# Side-chain swaps in a minibinder against EthD

The site on EthD, the ethyl tert-butyl ether degradation protein from Alphaproteobacteria, posed a problem of mixed chemistry. Nonpolar side chains on its helices and loops lay beside acidic ones, so a binder had to cover greasy surface without stranding a carboxylate away from water. The structures and outcomes described here were computed, not measured, and real binding may differ.

Target sequence: MGLYTYVAFICPTPGREEEFDHWYDTVHMPDVARMPGVVSARRFHIERIKTKDWEPPAWRSMAIYELETDDPEITLAAIREASGTDIMPLSDAMTKDGMLTIVGRPTASIG

Starting binder, 68 residues: SMTPEEIRQRAKELIKLAMEADSDNAEELLEEVEEIMEIIEEAGDSQFDPLYLILEFFAERLEEIINS

Folding the sequences together gives this model.
Amino acid sequence: MGLYTYVAFICPTPGREEEFDHWYDTVHMPDVARMPGVVSARRFHIERIKTKDWEPPAWRSMAIYELETDDPEITLAAIREASGTDIMPLSDAMTKDGMLTIVGRPTASIG
Amino acid sequence: SMTPEEIRQRAKELIKLAMEADSDNAEELLEEVEEIMEIIEEAGDSQFDPLYLILEFFAERLEEIINS
Repeated sequence: MGLYTYVAFICPTPGREEEFDHWYDTVHMPDVARMPGVVSARRFHIERIKTKDWEPPAWRSMAIYELETDDPEITLAAIREASGTDIMPLSDAMTKDGMLTIVGRPTASIG
Repeated sequence: SMTPEEIRQRAKELIKLAMEADSDNAEELLEEVEEIMEIIEEAGDSQFDPLYLILEFFAERLEEIINS
């Protein structure tokens, strides 16, 4: 059993940002949080992106899920298996264009 | 015998029902969840590991409802 952090950078469908926020916070994030191994969830409005020499996707939203699992790949595969089905219905207010997902294993902290 | 697609469809159907289960149907649902888990175990195919994890999680929640 180990701790992992799963981060998603997400682009709402242009023009449907408020619909995305409401759906994500009231439907999607709770659905993900009910999956095995997901122990907490938070969503952020991205205020600022800085890159050096490239234009990032228009990520408006960042979601952070803390995981407690023996195998984060199986946990993430379970989320993918449920995604877009009646278990975890998706909204057209979210686009997968430009979506970036990251899994990290915490190794150090200050504070 | 069930094909992989039939296993996936049945498992997803049961998971959806388990998400909304209550004391009126939890015992029946648990029996059905345990049945599909047994089928997956007998198949011995790692492609079902994610579904099995979800099924196991909801079987525990159904037991909690039954014992509440």

The binder began with two helices against the site. On helix 1, R8 and K12 formed salt bridges with target E81, K16 paired with target D86, and K12, I15 and M19 gathered around target I87. On helix 3, L51 lay against target E81, while P50, L53, I54 and F57 covered the target's nonpolar patch of M35, P36, I74, A77 and A78. Each variant was built on the best design so far, the baseline, and compared with it.

## M19R

Swapping M19 on helix 1 for arginine lowered predicted affinity. Methionine had rested on target I87, and the variant could not be placed reliably. A charged guanidinium was probably a poor substitute for a thioether beside that hydrocarbon side chain.

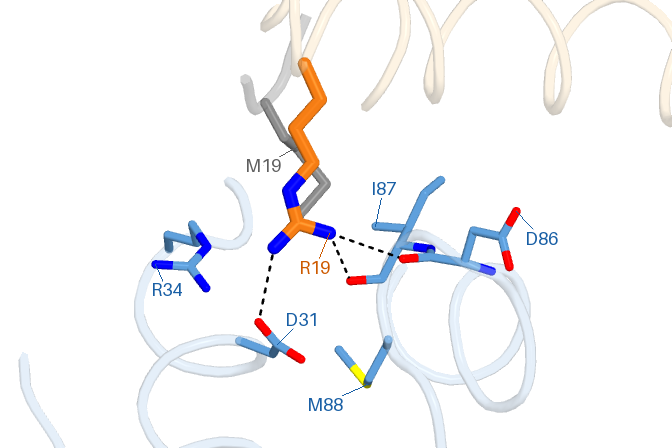
M19R near target D31, R34, D86, I87 and M88, with the old side chain gray, the new one orange and target residues blue. Only one of the repeated predictions is pictured each time, with dashes for its possible hydrogen bonds; some don't hold up in repeat predictions, and the text doesn't count them.

## L51K

With L51K on helix 3, the modelled interaction got much weaker. Leucine had leaned on target E81, and although lysine might have paired with that acid, no dependable binding arrangement emerged. Binder R8 and K12 already served E81, so another cation may have crowded them while removing useful nonpolar bulk.

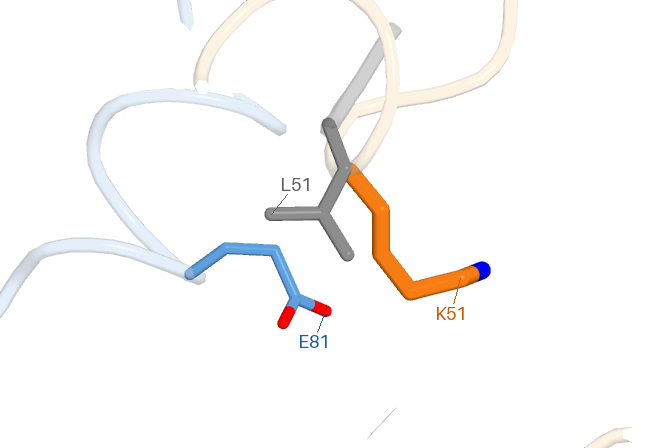
L51K beside target E81.

## M19W/F58K

Predicted affinity fell sharply with M19W/F58K. Binder M19 had contacted target I87, while F58 on helix 3 had only grazed target R34. The variant had no well-defined placement. An oversized indole or a lysine close to the target's arginine could each have been responsible.

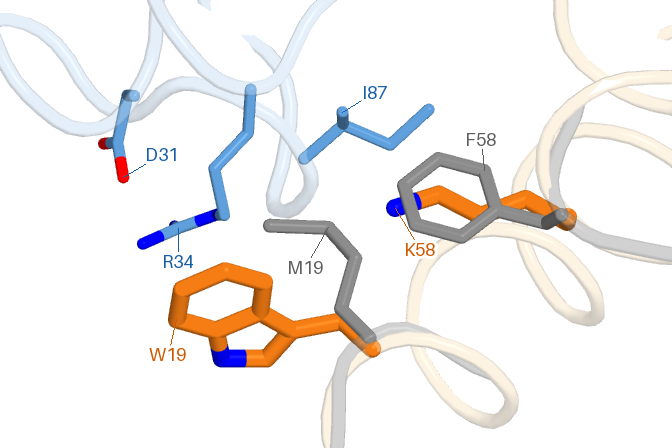
M19W/F58K laid onto the baseline's pose, with target D31, R34 and I87.

## K12W/D49W

The double swap K12W/D49W greatly weakened the modelled interaction. Binder K12 had run along target T85 and I87 and paired with E81, whereas D49 on helix 3 had scarcely reached target I74. The complex became uncertain. Losing the lysine seemed the likelier cause, but the swaps were not separated.

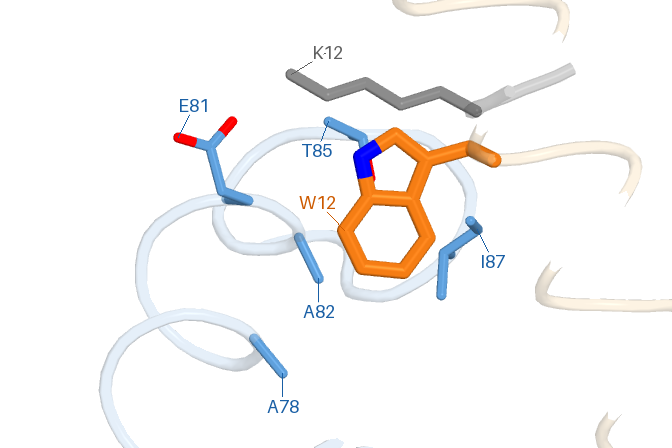
K12W among target A78, E81, A82, T85 and I87.

## I54L

Predicted affinity rose with I54L on helix 3, and this variant became the baseline. Leucine kept the contacts with target P36 and A78 but exchanged M35 for E81. Elsewhere, binder K16 gained a hydrogen bond to the backbone of target D86. Moving the branch one carbon outward apparently improved the fit without changing the residue's size or nonpolar character.

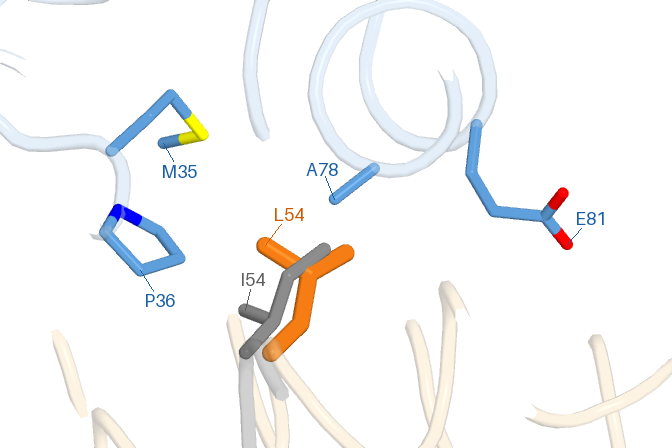
I54L with target M35, P36, A78 and E81.

## K12Q

Glutamine in place of K12 brought a steep fall in predicted affinity. The lysine had held target E81 through both a salt bridge and a backbone hydrogen bond, while touching T85 and I87. No reliable complex was found with glutamine, suggesting that a shorter, neutral hydrogen-bond donor could not do the same job.

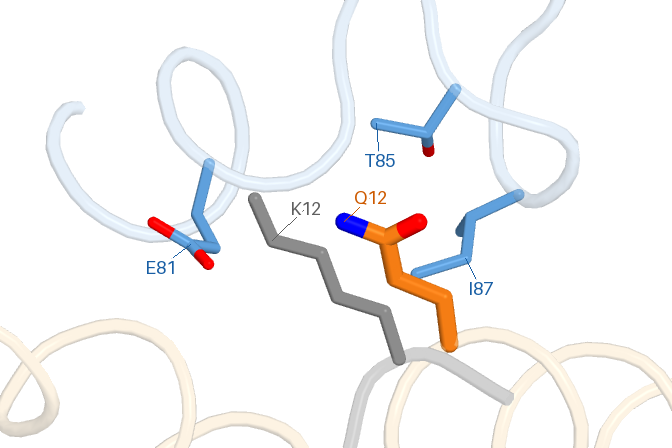
K12Q near target E81, T85 and I87.

## R8K

The modelled interaction got weaker with R8K on helix 1. Arginine's salt bridge to target E81 vanished, and lysine found no lasting partner. Binder K12 and L54 also lost their packing against E81. Since the charge was unchanged, arginine's reach or its broad guanidinium probably mattered here.

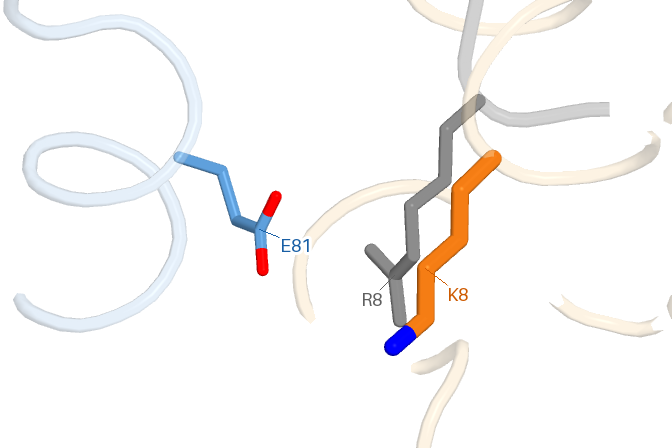
R8K and target E81.

## K12I/F57L

Together, K12I and F57L reduced predicted affinity. Isoleucine retained only the contact with target I87, and on helix 3, leucine touched target P36 and I74 where phenylalanine had covered M35 and P36. The binder shifted, losing R8's salt bridge and K16's backbone hydrogen bond. New contacts, including binder M19 with target R34 and binder F58 with target P36, evidently did not compensate.

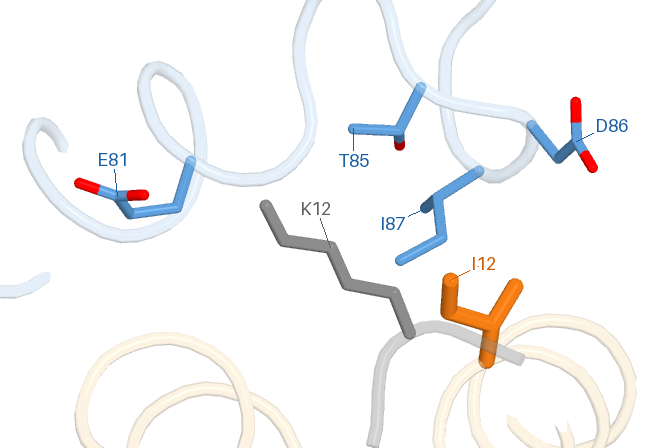
K12I with target E81, T85, D86 and I87.

## M19V/L54F

M19V/L54F left the modelled interaction far weaker. Binder M19 had reached target I87, and L54 had fitted against target P36, A78 and E81; the variant's position was unresolved. Valine may have been too short, or the aromatic ring too large for a space that suited leucine.

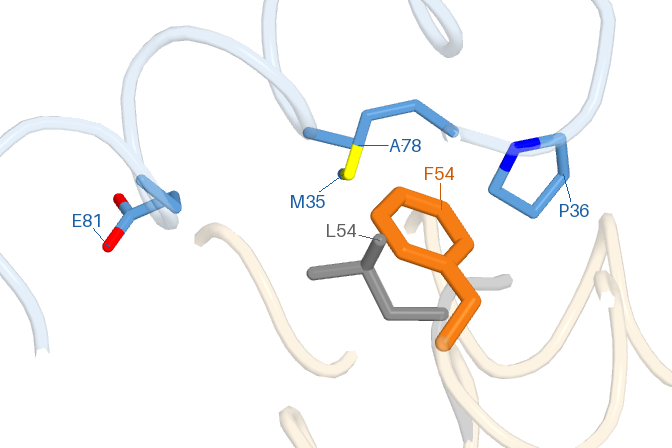
L54F amid target M35, P36, A78 and E81.

## L53T

Predicted affinity dropped when L53 on helix 3 became threonine. The residue still touched target P36 and I74, but binder K16 lost its packing and backbone hydrogen bond at target D86, and binder P50 traded target A78 for E81. A smaller, partly polar side chain probably covered the patch less well.

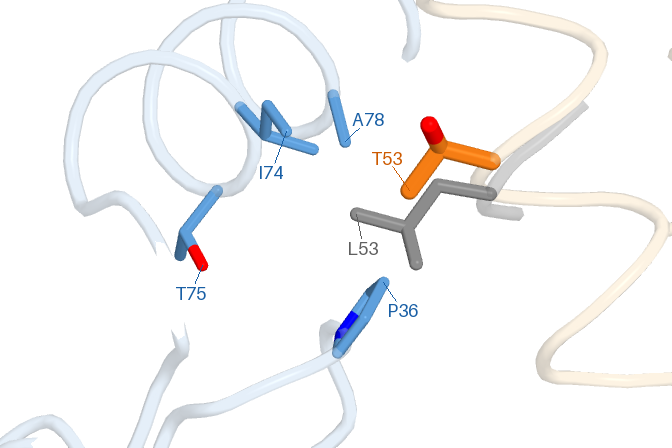
L53T against target P36, I74, T75 and A78.

## F57E

F57E caused a large loss of predicted affinity. The ring had lain over target M35 and P36, and with glutamate the binder had no convincing placement. Those nonpolar side chains presumably offered nothing to repay the cost of taking a carboxylate out of water.

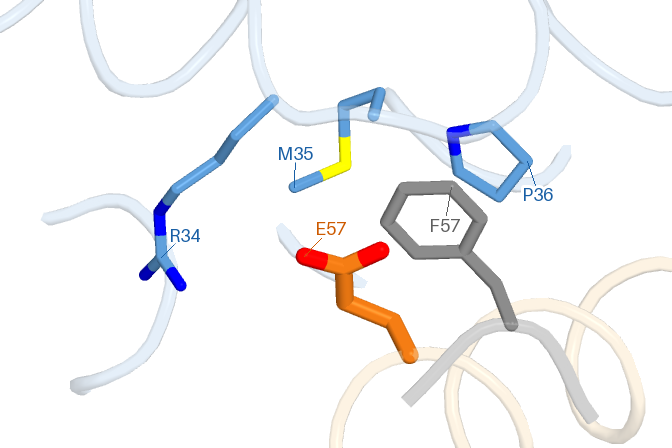
F57E beside target R34, M35 and P36.

## I15V

Trimming I15 on helix 1 to valine strengthened the modelled interaction, and the swap joined I54L in the baseline. Valine preserved the contact with target I87, while binder L54 stopped touching target E81. The contacts did not explain the gain.

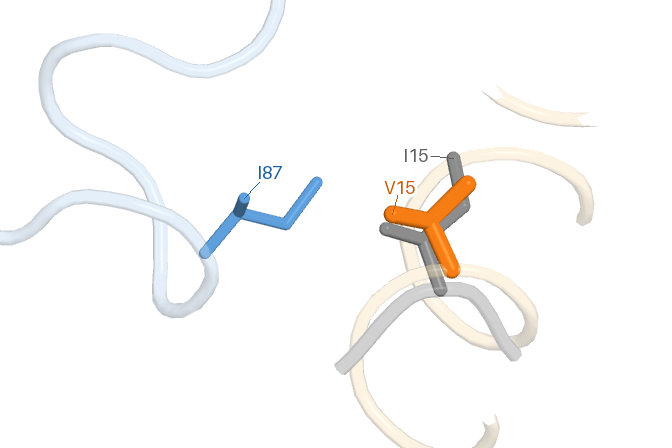
I15V next to target I87.

## K12R

With arginine replacing K12, predicted affinity fell. Arginine kept the salt bridge to target E81 and touched T85 and I87, and binder L54 regained its E81 contact. However, lysine's packing against E81 and its hydrogen bond to that backbone were gone. This position seemed to depend on lysine's geometry as well as its charge.

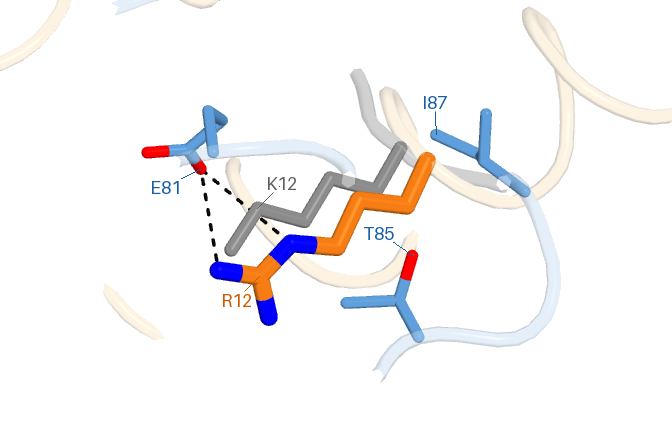
K12R with target E81, T85 and I87.

## K16L/P50G

The pair K16L/P50G raised predicted affinity, and both swaps were carried forward. On helix 1, leucine stayed against target D86 and I87 but gave up the backbone hydrogen bond. On helix 3, proline had sat on target A77 and A78, whereas glycine only skimmed that helix. Binder L53 gained target A78, and binder F58 lost target M35. Removing the proline ring may have let helix 3 settle more comfortably.

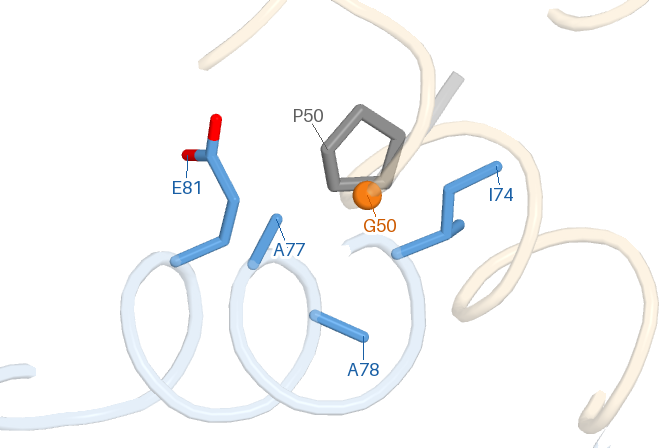
P50G facing target I74, A77, A78 and E81.

## G50P

Restoring proline with G50P made the modelled interaction much weaker. Glycine had merely brushed target I74, A77, A78 and E81, yet without it the binder could not be positioned with confidence. Glycine therefore mattered once binder L16 was present, perhaps by providing room or backbone freedom. Whether L16 itself helped remained unknown.

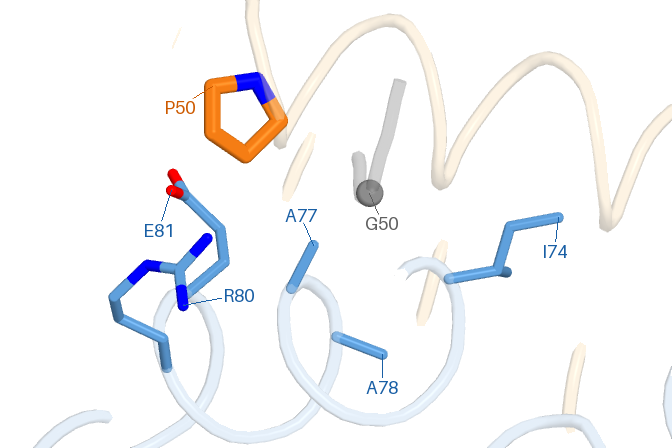
G50P facing target I74, A77, A78, R80 and E81.

## V33I/F57L

Predicted affinity fell a long way with V33I/F57L. Binder position 33, on helix 2, made no persistent target contact before or after. L57 kept target P36 and added I74, but the binder moved, and K12 lost all its interactions with target E81. Fresh contacts from binder L54 and F58 apparently could not replace them. F57L was the more obvious suspect, though an indirect effect of V33I was possible.

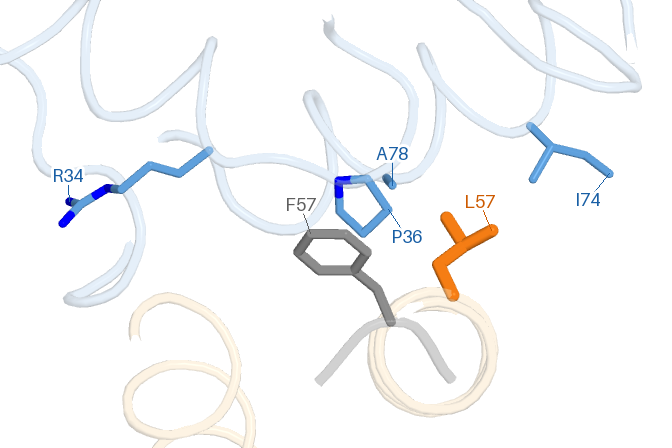
F57L with target R34, P36, I74 and A78.

## L53Y/F57L

Combining L53Y with F57L weakened the modelled interaction severely. Tyrosine kept target I74 but left P36 and A78 for A77, while L57 touched target P36 and A78. Binder L54 and F58 gained contacts, but K12 again lost its hold on target E81. Repacking helix 3 seemed able to disturb the polar anchor on helix 1.

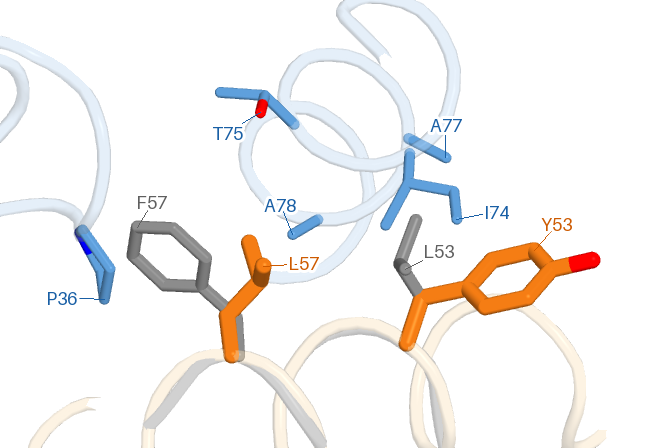
L53Y/F57L with the old binder laid onto the new pose, showing target P36, I74, T75, A77 and A78.

## R8A/L53A

R8A/L53A sent predicted affinity sharply down. Alanine at position 8 could not bridge to target E81, and A53 only faintly contacted target P36 and I74, where leucine had covered both along with A78. Binder K12 also lost its packing and backbone hydrogen bond at E81. Both swaps removed contacts, so their shares of the loss were unclear.

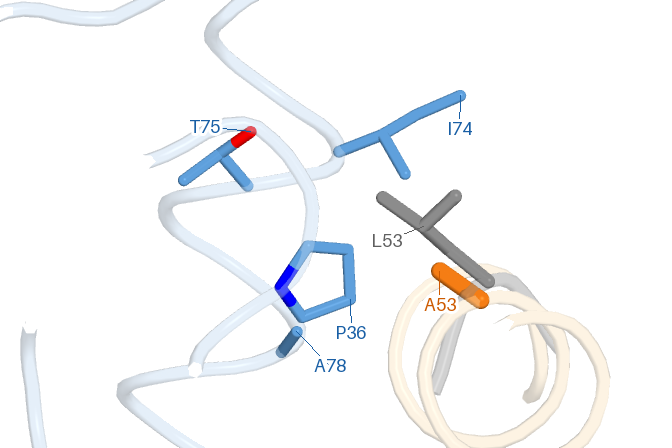
L53A near target P36, I74, T75 and A78.

## The final design: I15V/K16L/P50G/I54L

The best design was the baseline reached with K16L/P50G, which also carried I54L and I15V. Its predicted affinity was far above that of the starting binder, and its interface was modelled with confidence.

Final sequence: SMTPEEIRQRAKELVLLAMEADSDNAEELLEEVEEIMEIIEEAGDSQFDGLYLLLEFFAERLEEIINS

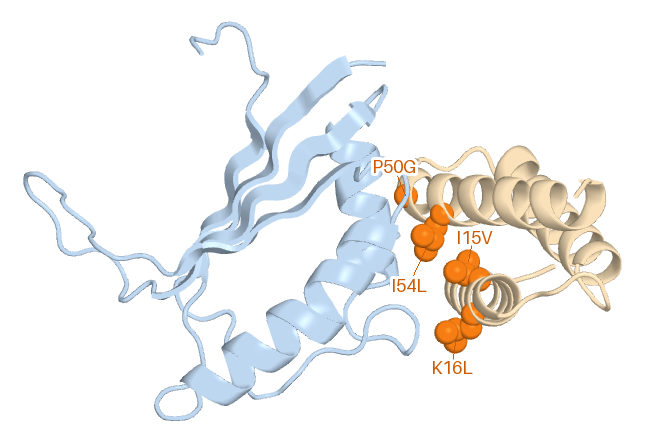
The final complex, with the target pale blue, the binder pale orange and side chains that differ from the start as orange spheres.

## What EthD wanted from a binder

The predictions favored a precise polar anchor on target E81: arginine at binder position 8, lysine at 12 reaching both carboxylate and backbone, and leucine at 51 alongside. Around target I87, they favored nonpolar side chains, with valine at binder position 15 and methionine at 19. Leucine at 16 was supported only in company with glycine at 50.

Over target P36, I74 and A78, the preferred binder surface had leucines at 53 and 54, phenylalanine at 57 and glycine at 50. Every variant with leucine at 57 lost predicted affinity, although that swap was never made alone.

The predictions argued against putting charge at binder positions 19, 51 or 57, shrinking 53, or exchanging arginine and lysine at 8 or 12. They also disfavored extra nonpolar contacts that came at the expense of the anchor on target E81.